How can a small helical protein grip a β-sheet on which hydrophobic side chains lie among charges, hydroxyls and exposed backbone? It has to cover the greasy patches while compensating the polar groups for the water they lose. That was the problem posed by a cupin domain-containing protein from Deinococcus.

The target sequence was: MKHTPSSELPARPAPEDRFTGPVWMQPLTSEVMRVTFTPGARTAWHTHPHGQTLLIVSGSGRAQKRGGPVVSFQAGDIVTVEAGEEHWHGAAPDSVMSHFALQAGQTVWLDKVTDEDYAS

The starting binder, a 65-residue miniprotein presenting two helices, was: SEEQEALMEEFERAIDRAIRIQERRVRAEGGTPESLRKLRKYKRRAKRLRRIVRRPYREEQEAQQ

Computed backbone of the complex, before any changes:
Amino acid sequence: MKHTPSSELPARPAPEDRFTGPVWMQPLTSEVMRVTFTPGARTAWHTHPHGQTLLIVSGSGRAQKRGGPVVSFQAGDIVTVEAGEEHWHGAAPDSVMSHFALQAGQTVWLDKVTDEDYAS
Amino acid sequence: SEEQEALMEEFERAIDRAIRIQERRVRAEGGTPESLRKLRKYKRRAKRLRRIVRRPYREEQEAQQ
């Protein structure tokens, strides 16, 4: 066997100042990583200079664009965020969620997402 | 690296699984013309995502040689 199953790959914790709740990251390329969110965990508000695409691998999640409603997504969904669009995403309250993320350029991090906003 | 190769294989499988999930959803909805059109659009998006990940991955692996 010349490869390691993905469940055994080393993952590093996401920075606590940019995420709420436990989140794990596994880089694939400089622009692509697999990210796993524990229930209720989420990113801070942020933007990507060239947009962001998420391929949802497992579980259920939620996201919100600034000024818009919280929307839900499930495994098999592809979620697209436009360049410069302020948003956050994370796991649903009762589900682990894992996705691949594709983005180019340096992420611009903003405020953390409060429990109140997360629930809205 | 071997870790990155395993993760790339997982990405490829994730694309395939996502397509199968959408196919099951369309079947459960009865395969209406609207649902089939949405499935075709989804498959194009998924295949595009596969391409735009594969190219940089190969380039980064080659640069490590």

Every structure and every effect on binding described here was computed, and none was measured. Each mutant was made from, and compared with, the best binder so far, which we'll call the working design.

With Tyr42→Asn + Arg45→Met, predicted affinity fell. On the binder's second helix, Tyr42 had hydrogen-bonded to the backbone of target Gly76 and Arg45 to target Thr80, while both rested against target Ile78. Asparagine still touched Ile78, but neither replacement kept its hydrogen bond, a plausible source of the loss.

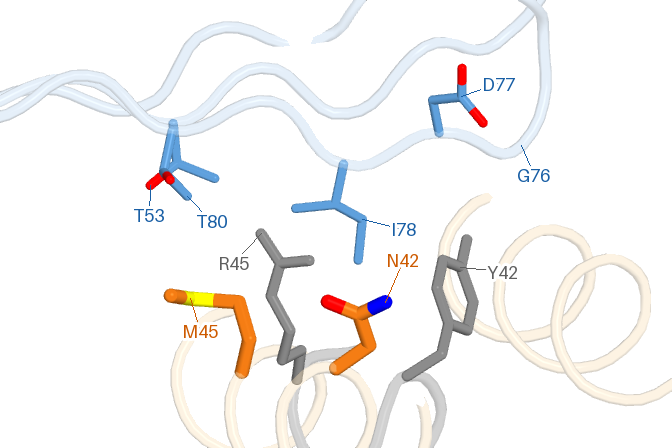
Tyr42→Asn + Arg45→Met, with old side chains in gray, new ones in orange, and target residues including Gly76, Ile78 and Thr80 in blue. In every panel, a dashed line is a polar contact in that particular model; only those that persist from model to model count as bonds in the text.

Glu3→Gln + Gln22→Asn was favored by the calculation and became the working design. On the first helix, Asn22 preserved the hydrogen bond to the backbone of target Gly76, while Gln3 only grazed target Pro10, where glutamate had covered both Leu9 and Pro10. The contacts offered no clear reason for the gain.

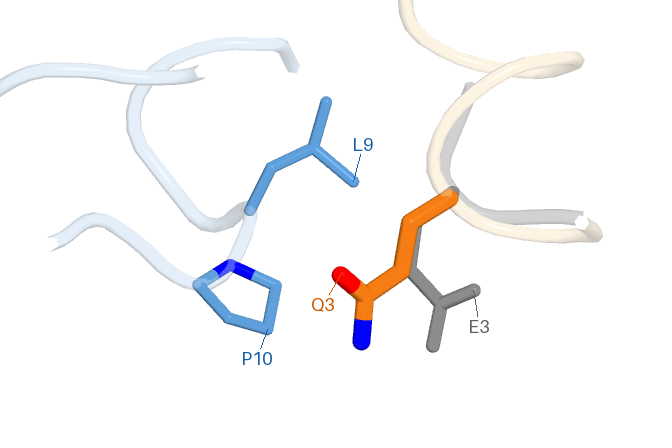
Glu3→Gln beside target Leu9 and Pro10.

Phe11→Ile + Val53→Leu was expected to reduce affinity sharply. The first helix's Phe11 had spanned target Leu55 and Phe100, whereas isoleucine reached only Phe100. On the second helix, Leu53 kept target Val32 but lost Leu102. Both replacements were hydrophobic, so shape probably mattered.

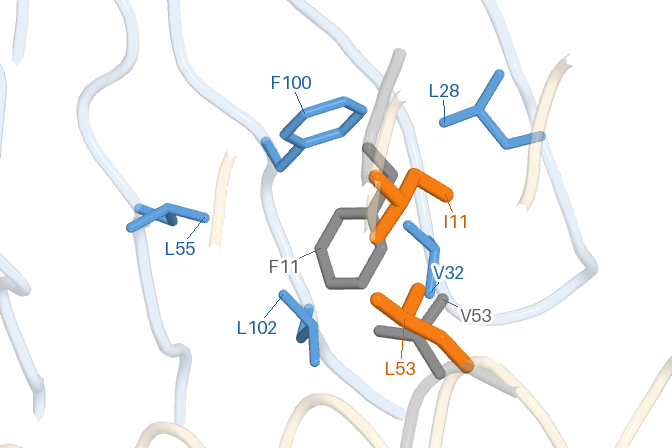
Phe11→Ile + Val53→Leu with target Val32, Leu55, Phe100 and Leu102.

The calculation strongly disfavored Gln4→Trp + Glu60→Tyr. Tryptophan lay against target Leu28, giving up glutamine's hydrogen bond to its backbone. Late in the second helix, Glu60 had bonded to the backbone and side chain of target Ser30, but tyrosine found no lasting partner. Nearby, binder Tyr57 also lost its contacts.

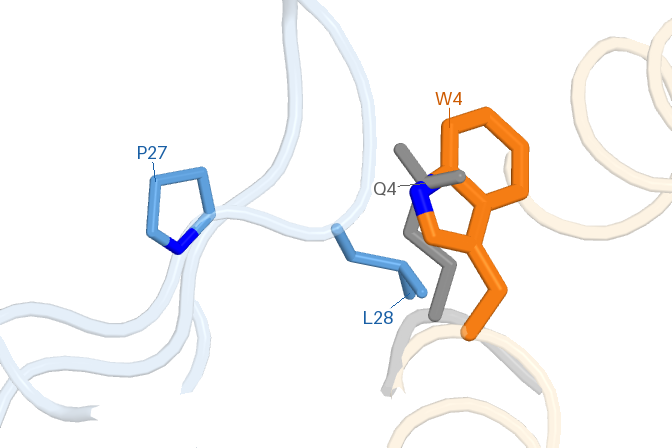
Gln4→Trp beside target Pro27 and Leu28.

For Ala18→Thr + Ile21→Arg + Ala46→Asp, predicted affinity fell steeply. Ile21 had covered target Ala75 and Gly76, while the alanines sat close to target Leu55, Gly76 and Ile78. Added bulk and charge may have been hard to accommodate there, but the mutant could not be placed reliably, so its contacts remained unknown.

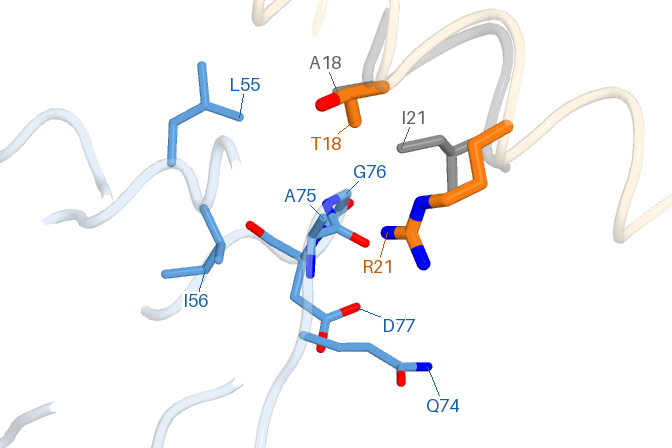
Ile21→Arg + Ala18→Thr, laid onto the earlier design's pose, near target Leu55, Ala75 and Gly76.

Predicted affinity rose with Ile15→Val + Ile52→Arg, and both mutations were carried forward. The smaller valine drew back from target Leu55, while arginine maintained isoleucine's contact with target Leu102. Arginine's long hydrocarbon stem can pack while its charged tip stays solvated, although these contacts did not explain the improvement.

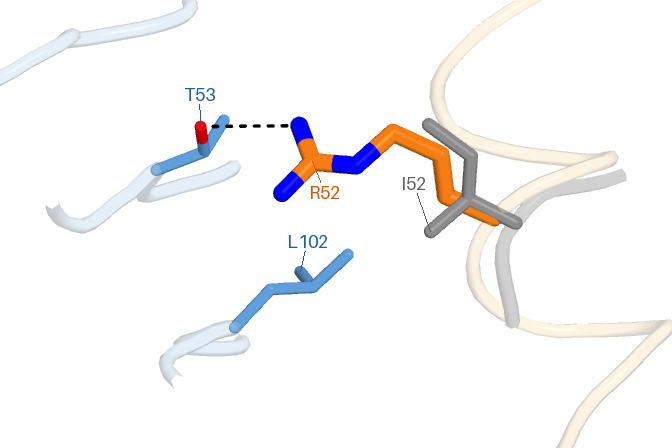
Ile52→Arg with target Thr53 and Leu102.

Leu7→Phe + Glu10→Tyr was disfavored by the calculation. On the first helix, Leu7 had nestled among target Leu9, Gln26, Leu28, Arg34 and Phe100, and phenylalanine lost Phe100. Tyr10, replacing a loosely engaged glutamate, reached that ring and hydrogen-bonded to target Arg34. New contacts, then, did not guarantee a better prediction.

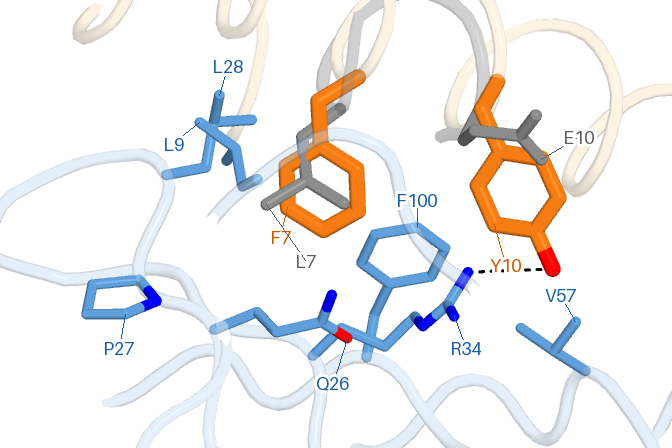
Leu7→Phe + Glu10→Tyr among target Leu9, Gln26, Leu28, Arg34 and Phe100.

Met8→Val + Glu10→Leu brought a large fall in predicted affinity. Valine scarcely reached target Leu28, which methionine had covered. Leu10 settled onto target Arg34 and Phe100 while binder Leu7 lost both, suggesting that the neighbors competed for one patch.

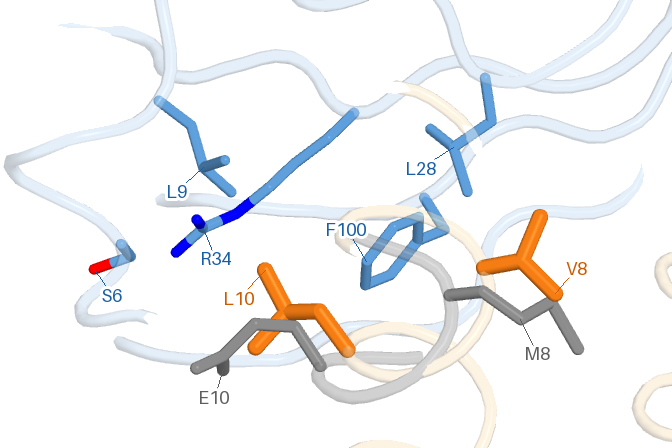
Met8→Val + Glu10→Leu with target Leu28, Arg34 and Phe100.

Gln3→Ala + Tyr57→Leu was expected to reduce affinity greatly. Alanine retained target Pro10 but lost Leu9, and leucine retained target Thr29 but lost Leu28. Binder Glu60 also let go of the backbone of target Ser30, so the tyrosine ring may have helped seat that end of the second helix.

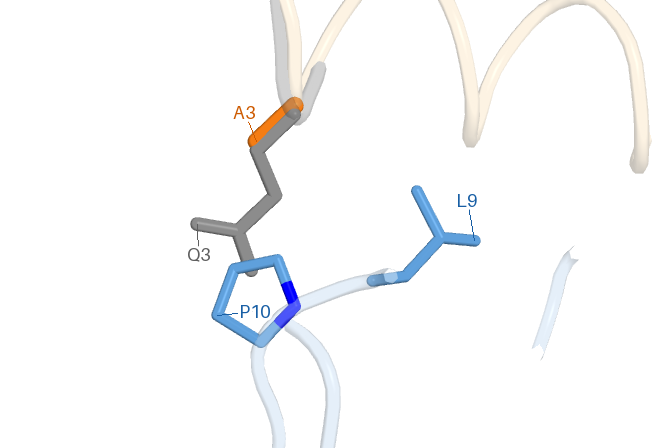
Gln3→Ala beside target Leu9 and Pro10.

With Asn22→Met + Glu60→Leu, predicted affinity declined. The original polar groups had hydrogen-bonded to target Gly76 and Ser30, respectively. Their hydrophobic replacements reproduced none of that bonding and found no steady packing in exchange.

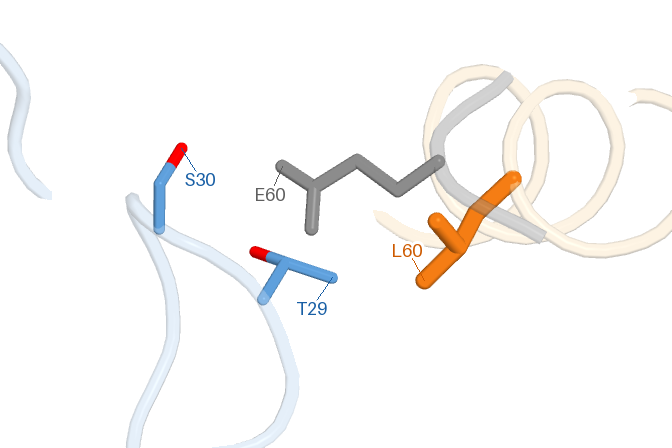
Glu60→Leu near target Thr29 and Ser30.

Ala6→Leu + Tyr42→Ile left predicted affinity essentially unchanged and was not adopted. Leucine made fuller contact with target Leu9 than alanine had, while isoleucine held target Ile78 but surrendered the hydrogen bond to Gly76. A gain may have offset a loss, or both effects may have been small.

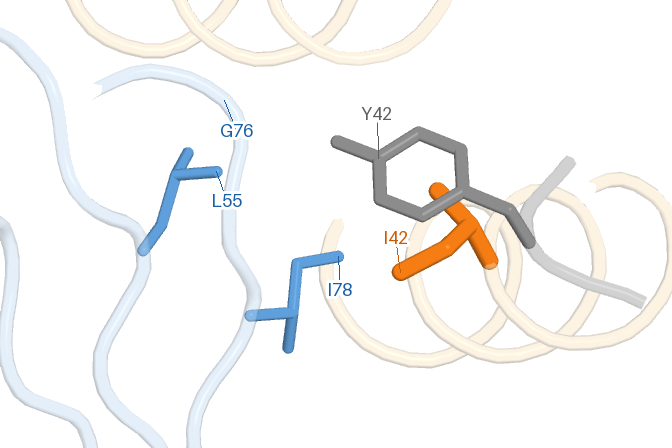
Tyr42→Ile with target Leu55, Gly76 and Ile78.

The calculation disfavored Arg25→Thr + Arg45→Met. Late in the first helix, Arg25 had formed a salt bridge with target Asp77 and a hydrogen bond to the backbone of Ala75, and the short threonine reached neither. Met45 still lay on target Ile78, but without arginine's bonds to that residue's backbone and to Thr80.

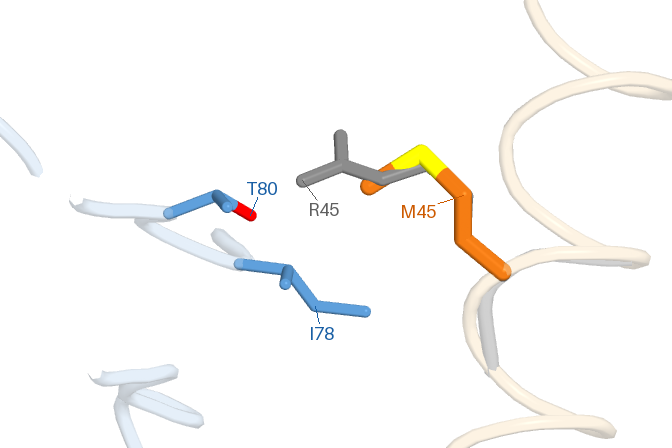
Arg45→Met beside target Ile78 and Thr80.

Predicted affinity dropped sharply for Gln4→Lys + Phe11→Tyr + Val53→Asn. Lysine lost the hydrogen bond to the backbone of target Leu28, and asparagine only brushed target Val32, where valine had packed. Tyr11 extended beyond target Phe100 to Leu55 and Leu102. Bringing polar groups onto this greasy surface may have cost more than it returned.

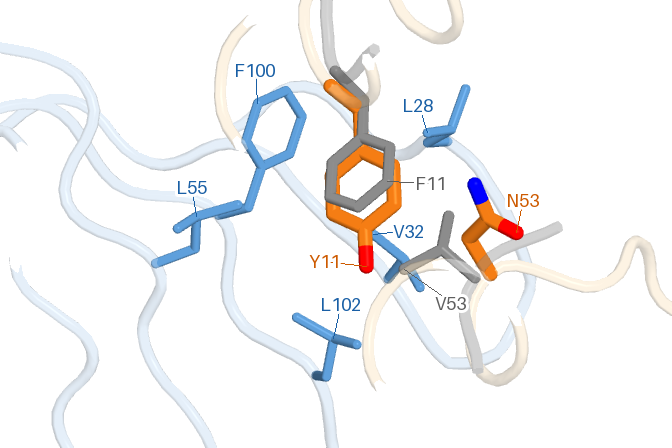
Phe11→Tyr + Val53→Asn among target Val32, Leu55, Phe100 and Leu102.

Phe11→His + Tyr42→Val was also strongly disfavored by the calculation. Histidine kept target Phe100 and added Leu55, but its polar ring probably suited them poorly. Valine lost the hydrogen bond to target Gly76 and most of the contact with Ile78, while binder Ala14 slipped off target Val57 and Phe100.

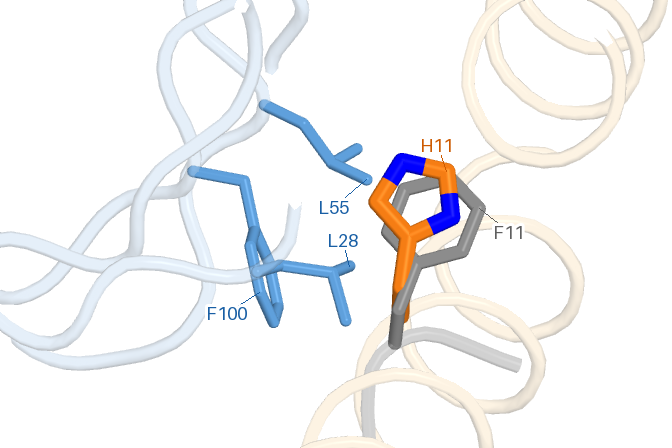
Phe11→His with target Leu28, Leu55 and Phe100.

Gln4→Leu + Glu10→Asp + Leu49→Ile was expected to enhance affinity and became the working design. Leu4 exchanged a backbone hydrogen bond for hydrophobic contact with target Leu28. Asp10 formed a salt bridge with target Arg34, which the longer glutamate had merely skimmed. On the second helix, Ile49 kept target Thr53 and Leu102 while trading Leu55 for Ile78. Any of these could have helped, as none was tested alone.

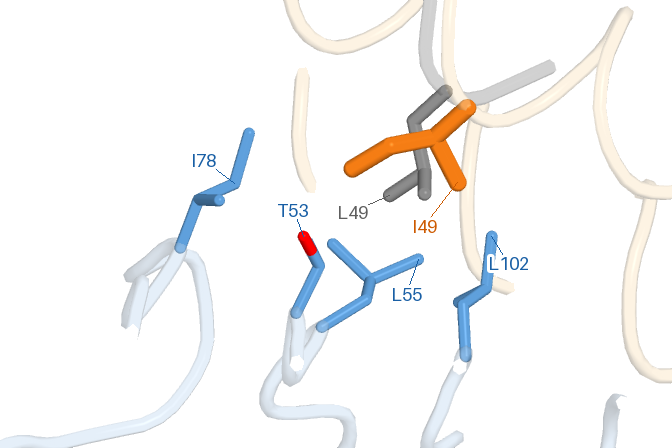
Leu49→Ile among target Thr53, Leu55, Ile78 and Leu102.

With Glu34→Ala + Arg45→Met, predicted affinity fell a long way. Binder position 34 had no stable target contact before or after, while methionine again kept target Ile78 and lost Thr80. Farther along, binder Glu60 lost its bonds to target Ser30, hinting that the second helix had shifted.

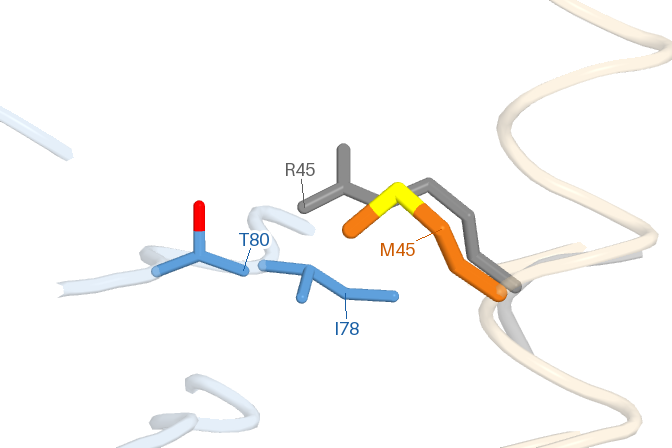
Arg45→Met with target Ile78 and Thr80.

The calculation heavily disfavored Gln3→Arg + Leu7→Val. Arginine rested on target Pro10 as glutamine had. Valine kept target Leu9 and Leu28 but fell short of Gln26, Arg34 and Phe100, making lost reach the likelier explanation.

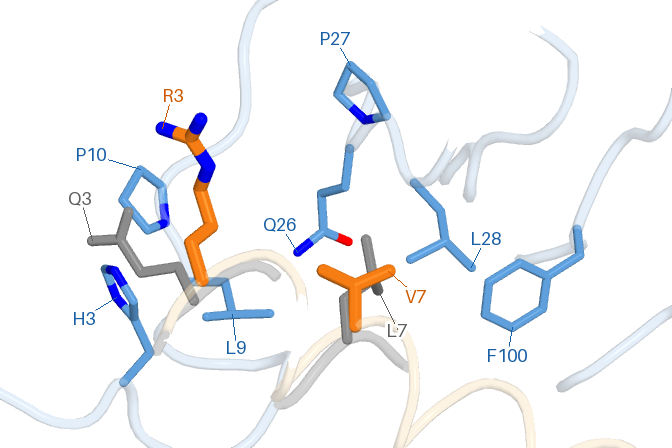
Gln3→Arg + Leu7→Val near target Leu9, Pro10, Gln26, Leu28 and Phe100.

Tyr42→Asn + Arg45→Met, now made in the updated working design, again lowered predicted affinity. The hydrogen bonds to target Gly76 and Thr80 disappeared as before. This time methionine stayed against target Ile78, but that packing was apparently no substitute.

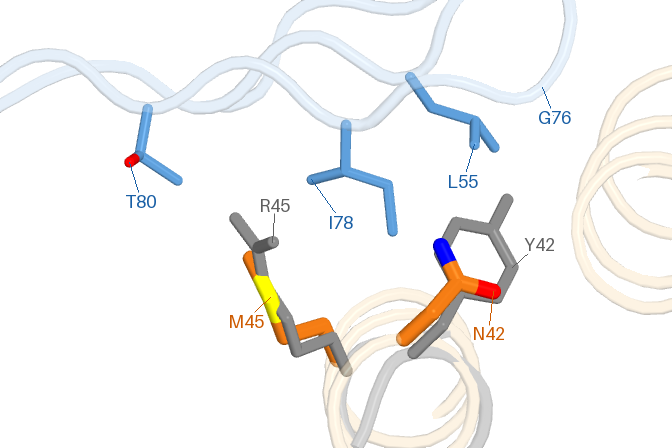
Tyr42→Asn + Arg45→Met with target Gly76, Ile78 and Thr80.

The best design overall carried Glu3→Gln + Gln4→Leu + Glu10→Asp + Ile15→Val + Gln22→Asn + Leu49→Ile + Ile52→Arg, and its predicted affinity stood far above that of the starting binder.

Its sequence was: SEQLEALMEDFERAVDRAIRINERRVRAEGGTPESLRKLRKYKRRAKRIRRRVRRPYREEQEAQQ

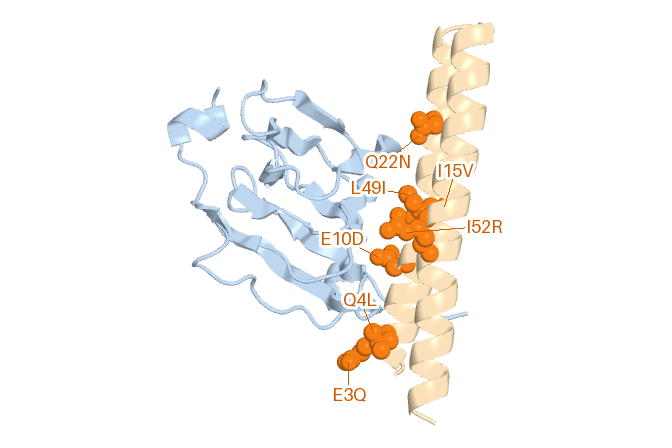
The final complex, with the target in pale blue, the binder in pale orange, and side chains that differ from the start as orange spheres.

So what did this target want? In a confidently modelled interface, the predictions favored a closely fitted hydrophobic center. Binder Leu4, Leu7, Met8 and Tyr57 gathered around target Leu28, binder Phe11 and Ala14 met target Phe100, and binder Ile49, Arg52 and Val53 covered target Leu102.

Around that center, they favored polar side chains of suitable reach. Binder Asp10 and Arg25 supplied opposite charges for target Arg34 and Asp77. Binder Asn22 and Tyr42 bonded to the backbone of target Gly76, binder Arg45 to target Thr80, and binder Glu60 to target Ser30.

Because the mutations came in groups, lessons about single positions remained inferences. Still, the predictions argued against resizing binder Leu7, replacing Phe11 with a branched or more polar side chain, crowding the face around Ala18 and Ala46, and trading the hydrogen bonds of Arg45 or Glu60 for hydrophobic bulk.